# A nanobody against a bacterial plasmid stabilization protein

Target, a bacterial plasmid stabilization system protein: MLPLSLSRAAVRFLDTLPPRQFRQVARRIIMLMADPRPADAERLRGYEYSRVTVGEYRVIFDIRDDVLCVVAIGERNDDEVYRRLMRR

Starting nanobody (VHH): EVQLVESGGGLVQAGGSLRLFCAASGFTSNINHSAWLRQAPGKRREWVALISSADNTLYADSVKDRFTISRDNAKNTVSLQMNSLKPEDTAIYFCARIAPGERTLWGQGTQVTVSS

A model of the two together, with the target as the first chain:
Amino acid sequence: MLPLSLSRAAVRFLDTLPPRQFRQVARRIIMLMADPRPADAERLRGYEYSRVTVGEYRVIFDIRDDVLCVVAIGERNDDEVYRRLMRR
Amino acid sequence: EVQLVESGGGLVQAGGSLRLFCAASGFTSNINHSAWLRQAPGKRREWVALISSADNTLYADSVKDRFTISRDNAKNTVSLQMNSLKPEDTAIYFCARIAPGERTLWGQGTQVTVSS
């Protein structure tokens, strides 16, 4: 199981979730710690990040120095999470 | 420098109870997101329980309804109440702190041994 790092944005997002949605997203992150290359993970084109979908949410992550780094969490239908990672 | 120190482990008969405590040493004030993990002999470290800064909790299926994670912000502690203990709960238990933007920090662990 990999060590975890959550970005400040990811922590803030988790803190906004109602209990059921929190458990749904948190469980998926724990599964990533045990299996960091799941079959349903999608590599973001042109970037080093991967994403997984969990219910109405997406978890954006990377593996750096054998640490699972959750960079962002957001709603599945909103490109805002993706645009924040790309912001120039 | 901040250290996490687990305590409360020991030897207990199956069906018994133990309460583990986790304290931050070195004057760290806030425990936001915290977790308990465990590692049985010859096995990988596995997640047991989690509590968020918003007091949301999540439990591994194997311990659900038997274990309870709690946080006391005034004492800067996290605890794990373990009831109905089984031999398969035998492990070293680690407290973890998950701070934003930082790598997960955990302590040396406390041994829990459940005899049949």

The site combines a target strand (Leu4 to Leu6), nearby Val67, and a helical face running from Arg8 to Ile30. The binder's CDR3 lies along the strand, CDR2 meets the helices, and framework Trp47 rests against the target's Ile30.

Numbering is sequential along each chain, not by an antibody scheme. Residues named here belong to the target if numbered up to 30, as does Val67; all others are the binder's. Structures and outcomes alike are computed, and none is measured.

## Round 1: Y59L/G101T/T104N

Tyr59 grazes the target's Arg27, while Gly101 and Thr104 form backbone hydrogen bonds with its Leu6 and Leu4. Against the starting design, predicted affinity decreases.

Both backbone-to-backbone bonds disappear, although Asn104 still hydrogen-bonds to Leu4, and Leu59 makes no lasting contact. Disturbed pairing with the target strand is the likely cost.

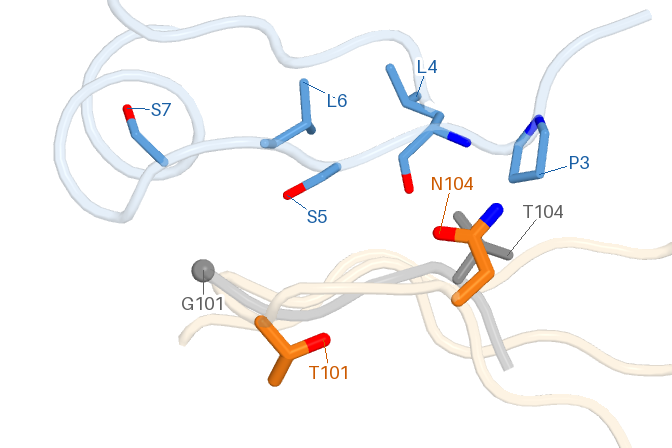
T104N and G101T beside target Leu4 to Leu6, with old side chains gray, new ones orange and target residues blue. These views use one predicted model apiece and draw its polar contacts as dashes; only those that persist from model to model count as bonds in the text.

## Round 2: N56Y/I98V/T104Y

Asn56 lies against the target's Pro19 and Phe22, Ile98 against Leu6, and Thr104 bonds to Leu4. The variant ranks worse than the starting design.

No reliable complex emerges, so contacts cannot explain the result. Either tyrosine might crowd its site.

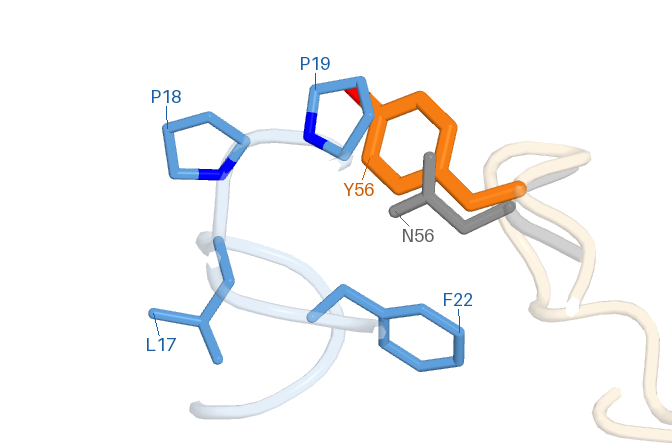
N56Y near target Leu17, Pro19 and Phe22.

## Round 3: N56W/L58V/I98V

Asn56 and Ile98 change again, along with Leu58, which spans the target's Arg23, Ala26 and Arg27. This is expected to be a much weaker binder.

Its placement is uncertain. The shorter valines may leave gaps, and tryptophan may be too bulky.

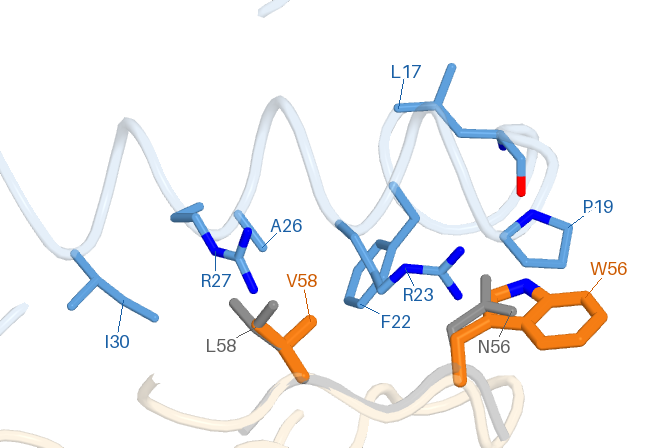
L58V and N56W near target Pro19, Phe22, Arg23 and Arg27.

## Round 4: S53N/N56E/R103D

Ser53 hydrogen-bonds to the target's Asp15, Asn56 touches Pro19 and Phe22, and Arg103 leans on Val67. The combination is computed to be strongly unfavorable.

The binding geometry is unresolved, but new carboxylates beside nonpolar surfaces could be costly to strip of water.

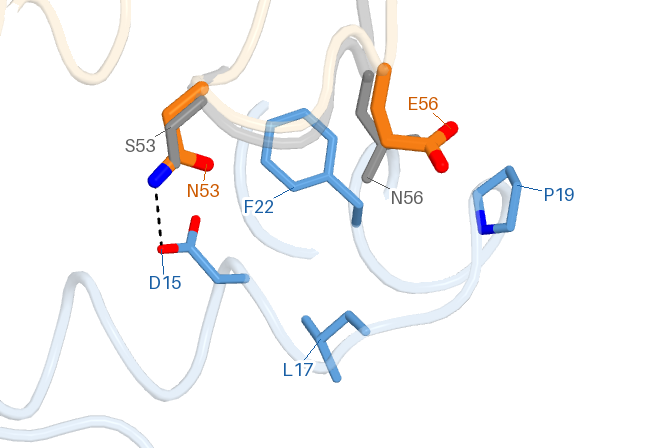
N56E and S53N near target Asp15, Pro19 and Phe22.

## Round 5: S53K/L58S/P100T

Ser53 bonds to the target's Asp15, Leu58 covers the helix around Ala26, and Pro100 touches Arg8 and Val11. Predicted affinity decreases sharply.

Again there is no trustworthy arrangement to inspect. Lost nonpolar surface at 58 and 100 is one possible cause.

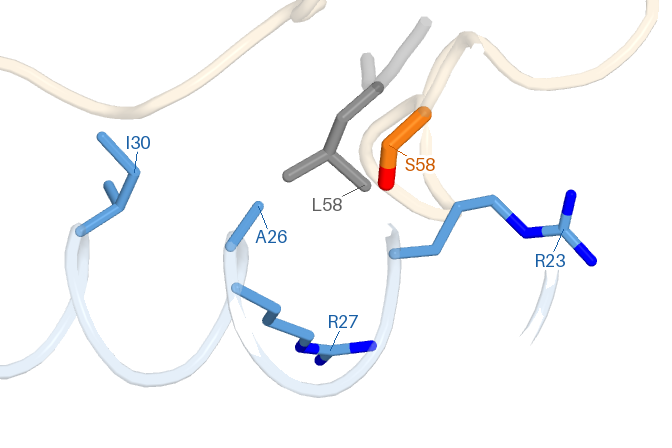
L58S beside target Arg23, Ala26, Arg27 and Ile30.

## Round 6: S52T/A99I/R103H

Ser52 meets the target's Phe22, Ala99 brushes Leu6, and Arg103 contacts Val67. These changes are predicted to diminish binding.

Each replacement keeps its predecessor's partner, and binder His33 gains contact with Val11. The contacts do not explain the decline.

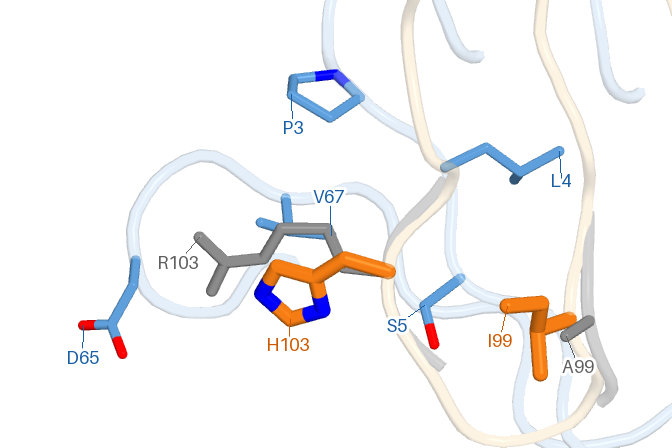
R103H and A99I near target Leu4, Ser5 and Val67.

## Round 7: I31D/H33F/T104S

In CDR1, Ile31 has no lasting contact and His33 only skims the target's Val11 and Asp15; in CDR3, Thr104 bonds to Leu4. Predicted affinity increases greatly, and this variant becomes the current lead.

Asp31 forms a salt bridge with Arg8, and Phe33 settles against Leu6, Val11, Leu14 and Phe22. Ser104 preserves the strand bonds, while binder Leu50 leaves Phe22. A complementary charge and an aromatic ring in a hydrophobic patch plausibly account for the gain, though their shares cannot be separated.

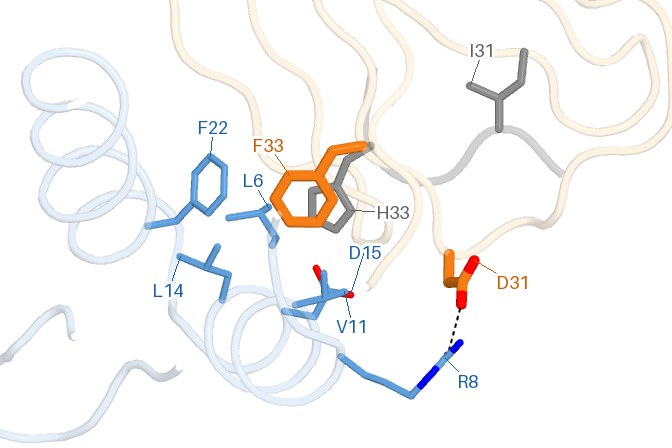
H33F and I31D with target Leu6, Arg8, Val11, Leu14 and Phe22.

## Round 8: F33G/L58Q/I98W

Phe33 fills the target's hydrophobic patch, Leu58 lies over Ala26, and Ile98 touches Leu6. The variant ranks far worse than the current lead.

It cannot be placed with confidence. Glycine presumably empties the patch, while the other changes alter polarity and bulk at existing nonpolar contacts.

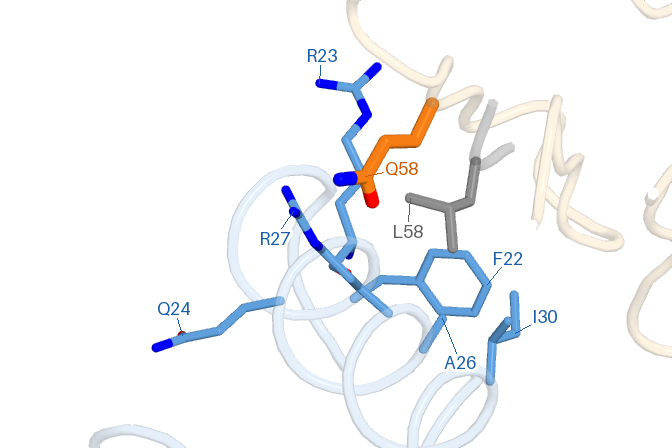
L58Q beside target Arg23, Ala26 and Arg27.

## Round 9: F33L/L58I/P100G

Phe33 occupies the patch, Leu58 spans the target's Arg23 to Arg27, and Pro100 meets Arg8 and Val11. A weaker binder is expected.

Leu33 keeps only Leu6 and Phe22, Ile58 misses Ala26, and Gly100 makes just glancing contacts. Asp31 loses its salt bridge and sits near the target's like-charged Asp15. Side-chain shape appears to matter even when hydrophobic character is kept.

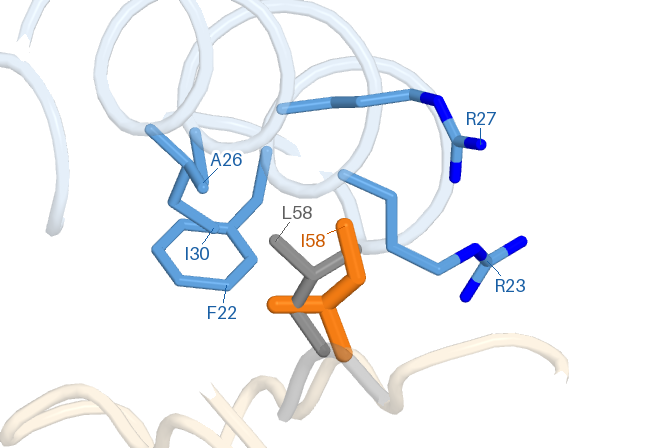
L58I beside target Arg23, Ala26 and Arg27.

## Round 10: S53L/L58P/S104T

Ser53 bonds to the target's Asp15, Leu58 covers Arg23, Ala26 and Arg27, and Ser104 pairs with Leu4. The set is predicted to diminish binding severely.

Leu53 touches Val11 and Asp15 but hydrogen-bonds only through its backbone. Pro58 contacts Phe22 and Arg23, abandoning Ala26 and Arg27. Since Thr104 keeps the strand bonds, the CDR2 changes are the likelier cause.

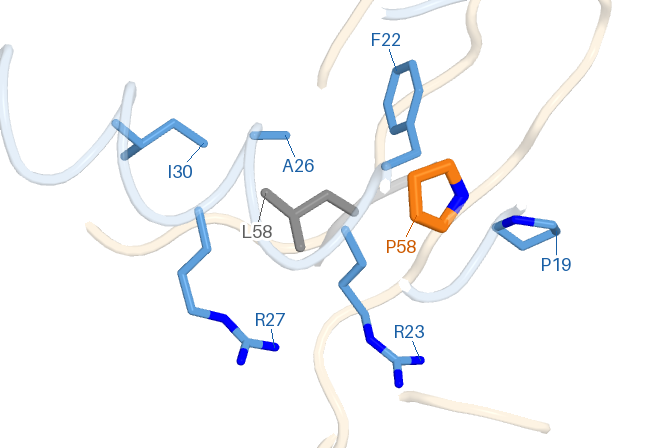
L58P near target Phe22, Arg23, Ala26 and Arg27.

## Round 11: S52K/N56K/I98V

Ser52 and Asn56 flank the target's Phe22, with Asn56 also bonding to the Leu17 backbone in the current lead; Ile98 touches Leu6. The result is computed to be unfavorable.

Lys52 forms a salt bridge with Asp15, Lys56 bonds to the backbone of Leu14, Asp15 and Leu17, and Val98 touches Leu4 and Leu6. However, the Asp31–Arg8 and Ser53–Asp15 links vanish, and the new contacts apparently do not compensate.

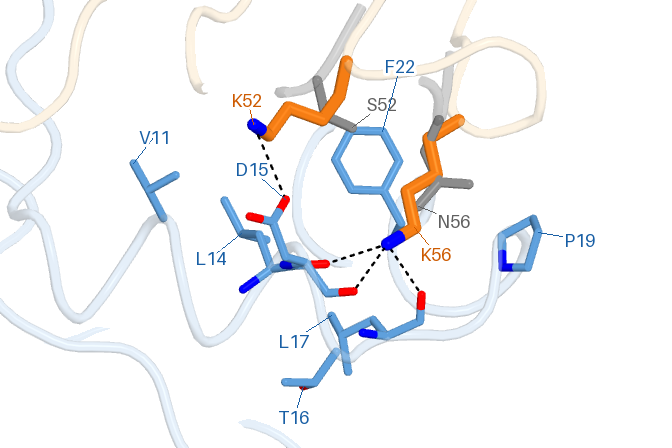
N56K and S52K near target Leu14, Asp15, Leu17 and Phe22.

## Round 12: D31I/S34A/S104T

Asp31 pairs with the target's Arg8, Ser34 has no regular partner, and Ser104 bonds to Leu4. Predicted affinity falls below that of the current lead.

Ile31 cannot make the salt bridge, Ala34 stays out of contact, and Thr104 retains the strand bonds. Phe33 remains but loses Val11. This supports a role for Asp31 without isolating it.

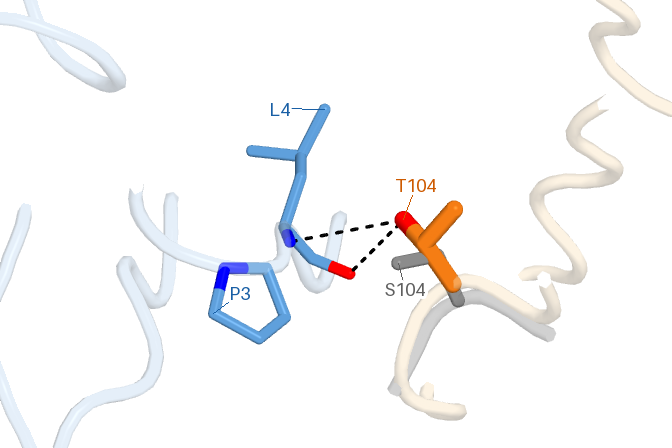
S104T beside target Pro3 and Leu4.

## Round 13: F33Q/L58M/A99H

Phe33 sits in the hydrophobic patch, Leu58 lies along the target helix, and Ala99 grazes Leu6. This variant ranks worse.

Met58 keeps leucine's partners and His99 remains peripheral, but Gln33 only brushes Leu6, Val11 and Asp15. Asn56 also loses its bond to Leu17. A polar amide is probably a poor substitute for the ring.

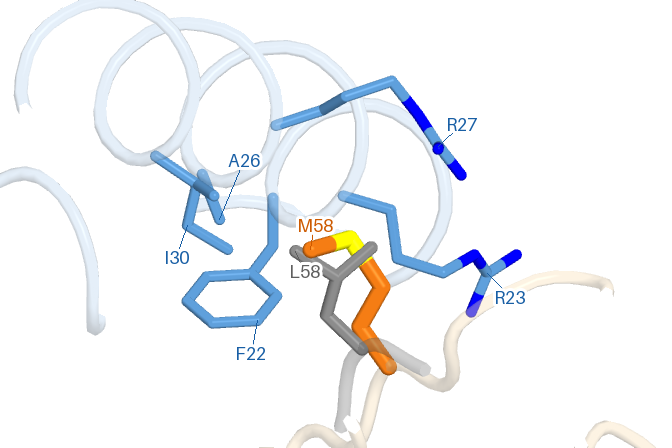
L58M beside target Arg23, Ala26 and Arg27.

## Round 14: N56E/R103Y/S104F

Asn56 bonds to the target's Leu17 backbone and touches Phe22, Arg103 meets Val67, and Ser104 bonds to Leu4. A far weaker binder is expected.

Glu56 touches Pro19 and Phe22 without the Leu17 bond, and Tyr103 keeps Val67. Phe104 contacts Pro3 and Leu4 and keeps the backbone pairing, but lacks serine's hydroxyl bond. The Asp31 salt bridge also goes, so lost polar links may outweigh the added packing.

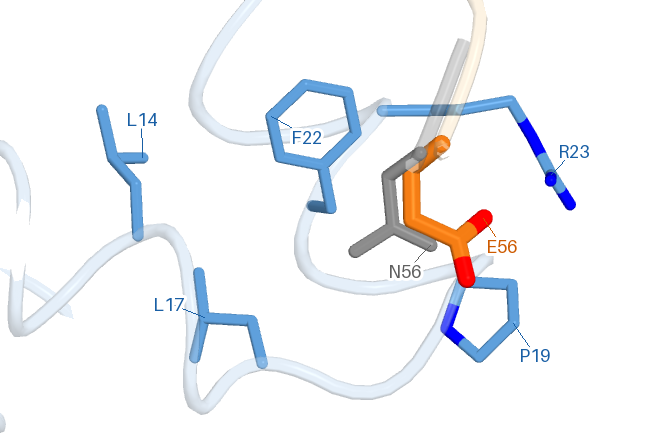
N56E near target Leu17, Pro19 and Phe22.

## Round 15: A54G/N56K/P100G

Ala54 touches and backbone-bonds to the target's Asp15, Asn56 meets Leu17 and Phe22, and Pro100 contacts Arg8 and Val11. Predicted affinity decreases.

Lys56 bonds to the backbone of Asp15 and Leu17, but both glycines make only faint contact. As in round 9, P100G coincides with loss of the Asp31 salt bridge, suggesting that proline may help position Arg8.

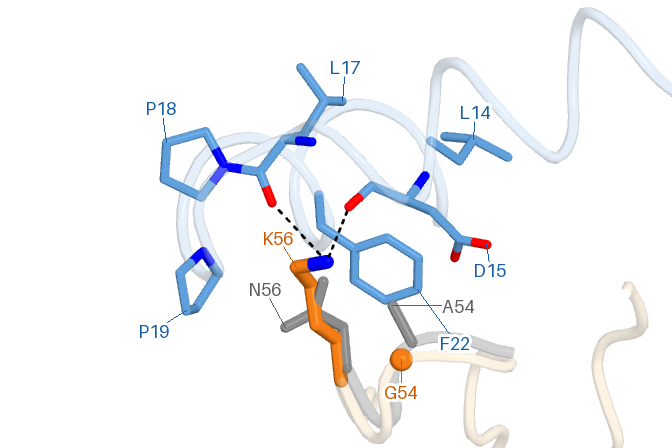
N56K and A54G near target Asp15, Leu17, Pro19 and Phe22.

## Round 16: S34W/D55G/R103I

Ser34 and Asp55 have no consistent target contact, while Arg103 leans on the target's Val67. The changes are predicted to boost binding, and the variant becomes the current lead.

Ile103 keeps the Val67 contact and Ser104 now nestles against Leu4, although Phe33 loses Val11. Isoleucine may suit valine's nonpolar surface better than arginine does. Trp34 and Gly55 make no lasting target contact but could act indirectly, so no single change earns the credit.

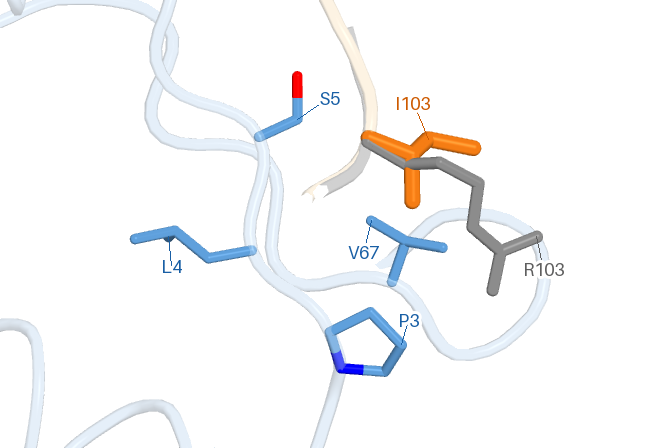
R103I near target Pro3, Leu4 and Val67.

## The final design

The best design overall carries I31D/H33F/T104S from round 7 and S34W/D55G/R103I from round 16. It ranks far better than the start, and its interface is predicted with confidence.

Final sequence: EVQLVESGGGLVQAGGSLRLFCAASGFTSNDNFWAWLRQAPGKRREWVALISSAGNTLYADSVKDRFTISRDNAKNTVSLQMNSLKPEDTAIYFCARIAPGEISLWGQGTQVTVSS

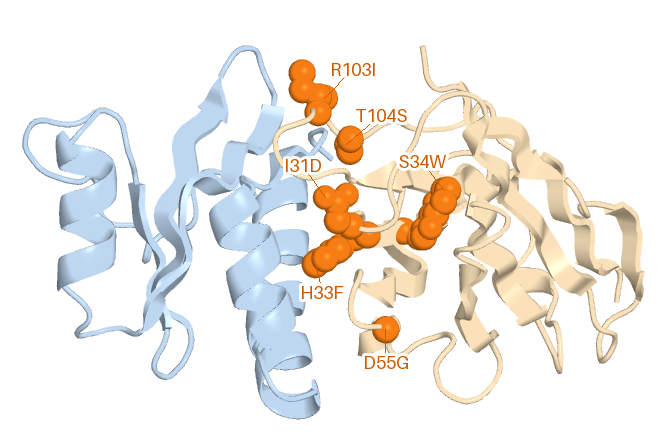
The final complex, with the target pale blue, the binder pale orange and side chains that differ from the start as orange spheres.

## What this target wants

Every round combines changes, so these preferences are inferences. In CDR1, the predictions favor an aspartate at 31 facing the target's Arg8, and a phenylalanine at 33 covering Leu6, Leu14 and Phe22.

Along the helices, they favor Trp47 against the target's Ile30, small residues at 52 to 54 with Ser53 bonding to Asp15, Asn56 beside Phe22, and Leu58 across Arg23, Ala26 and Arg27.

In CDR3, they favor backbone pairing with the target strand through Gly101, Glu102 and a small hydroxyl-bearing residue at 104. Ile98 against Leu6, Pro100 against Arg8 and Val11, and Ile103 against Val67 supply nonpolar packing.

The predictions disfavor combinations that shrink or polarize position 33, replace Leu58 or Pro100, put charge or bulk at 56, enlarge 104, or gain contacts at the expense of the Asp31–Arg8 salt bridge.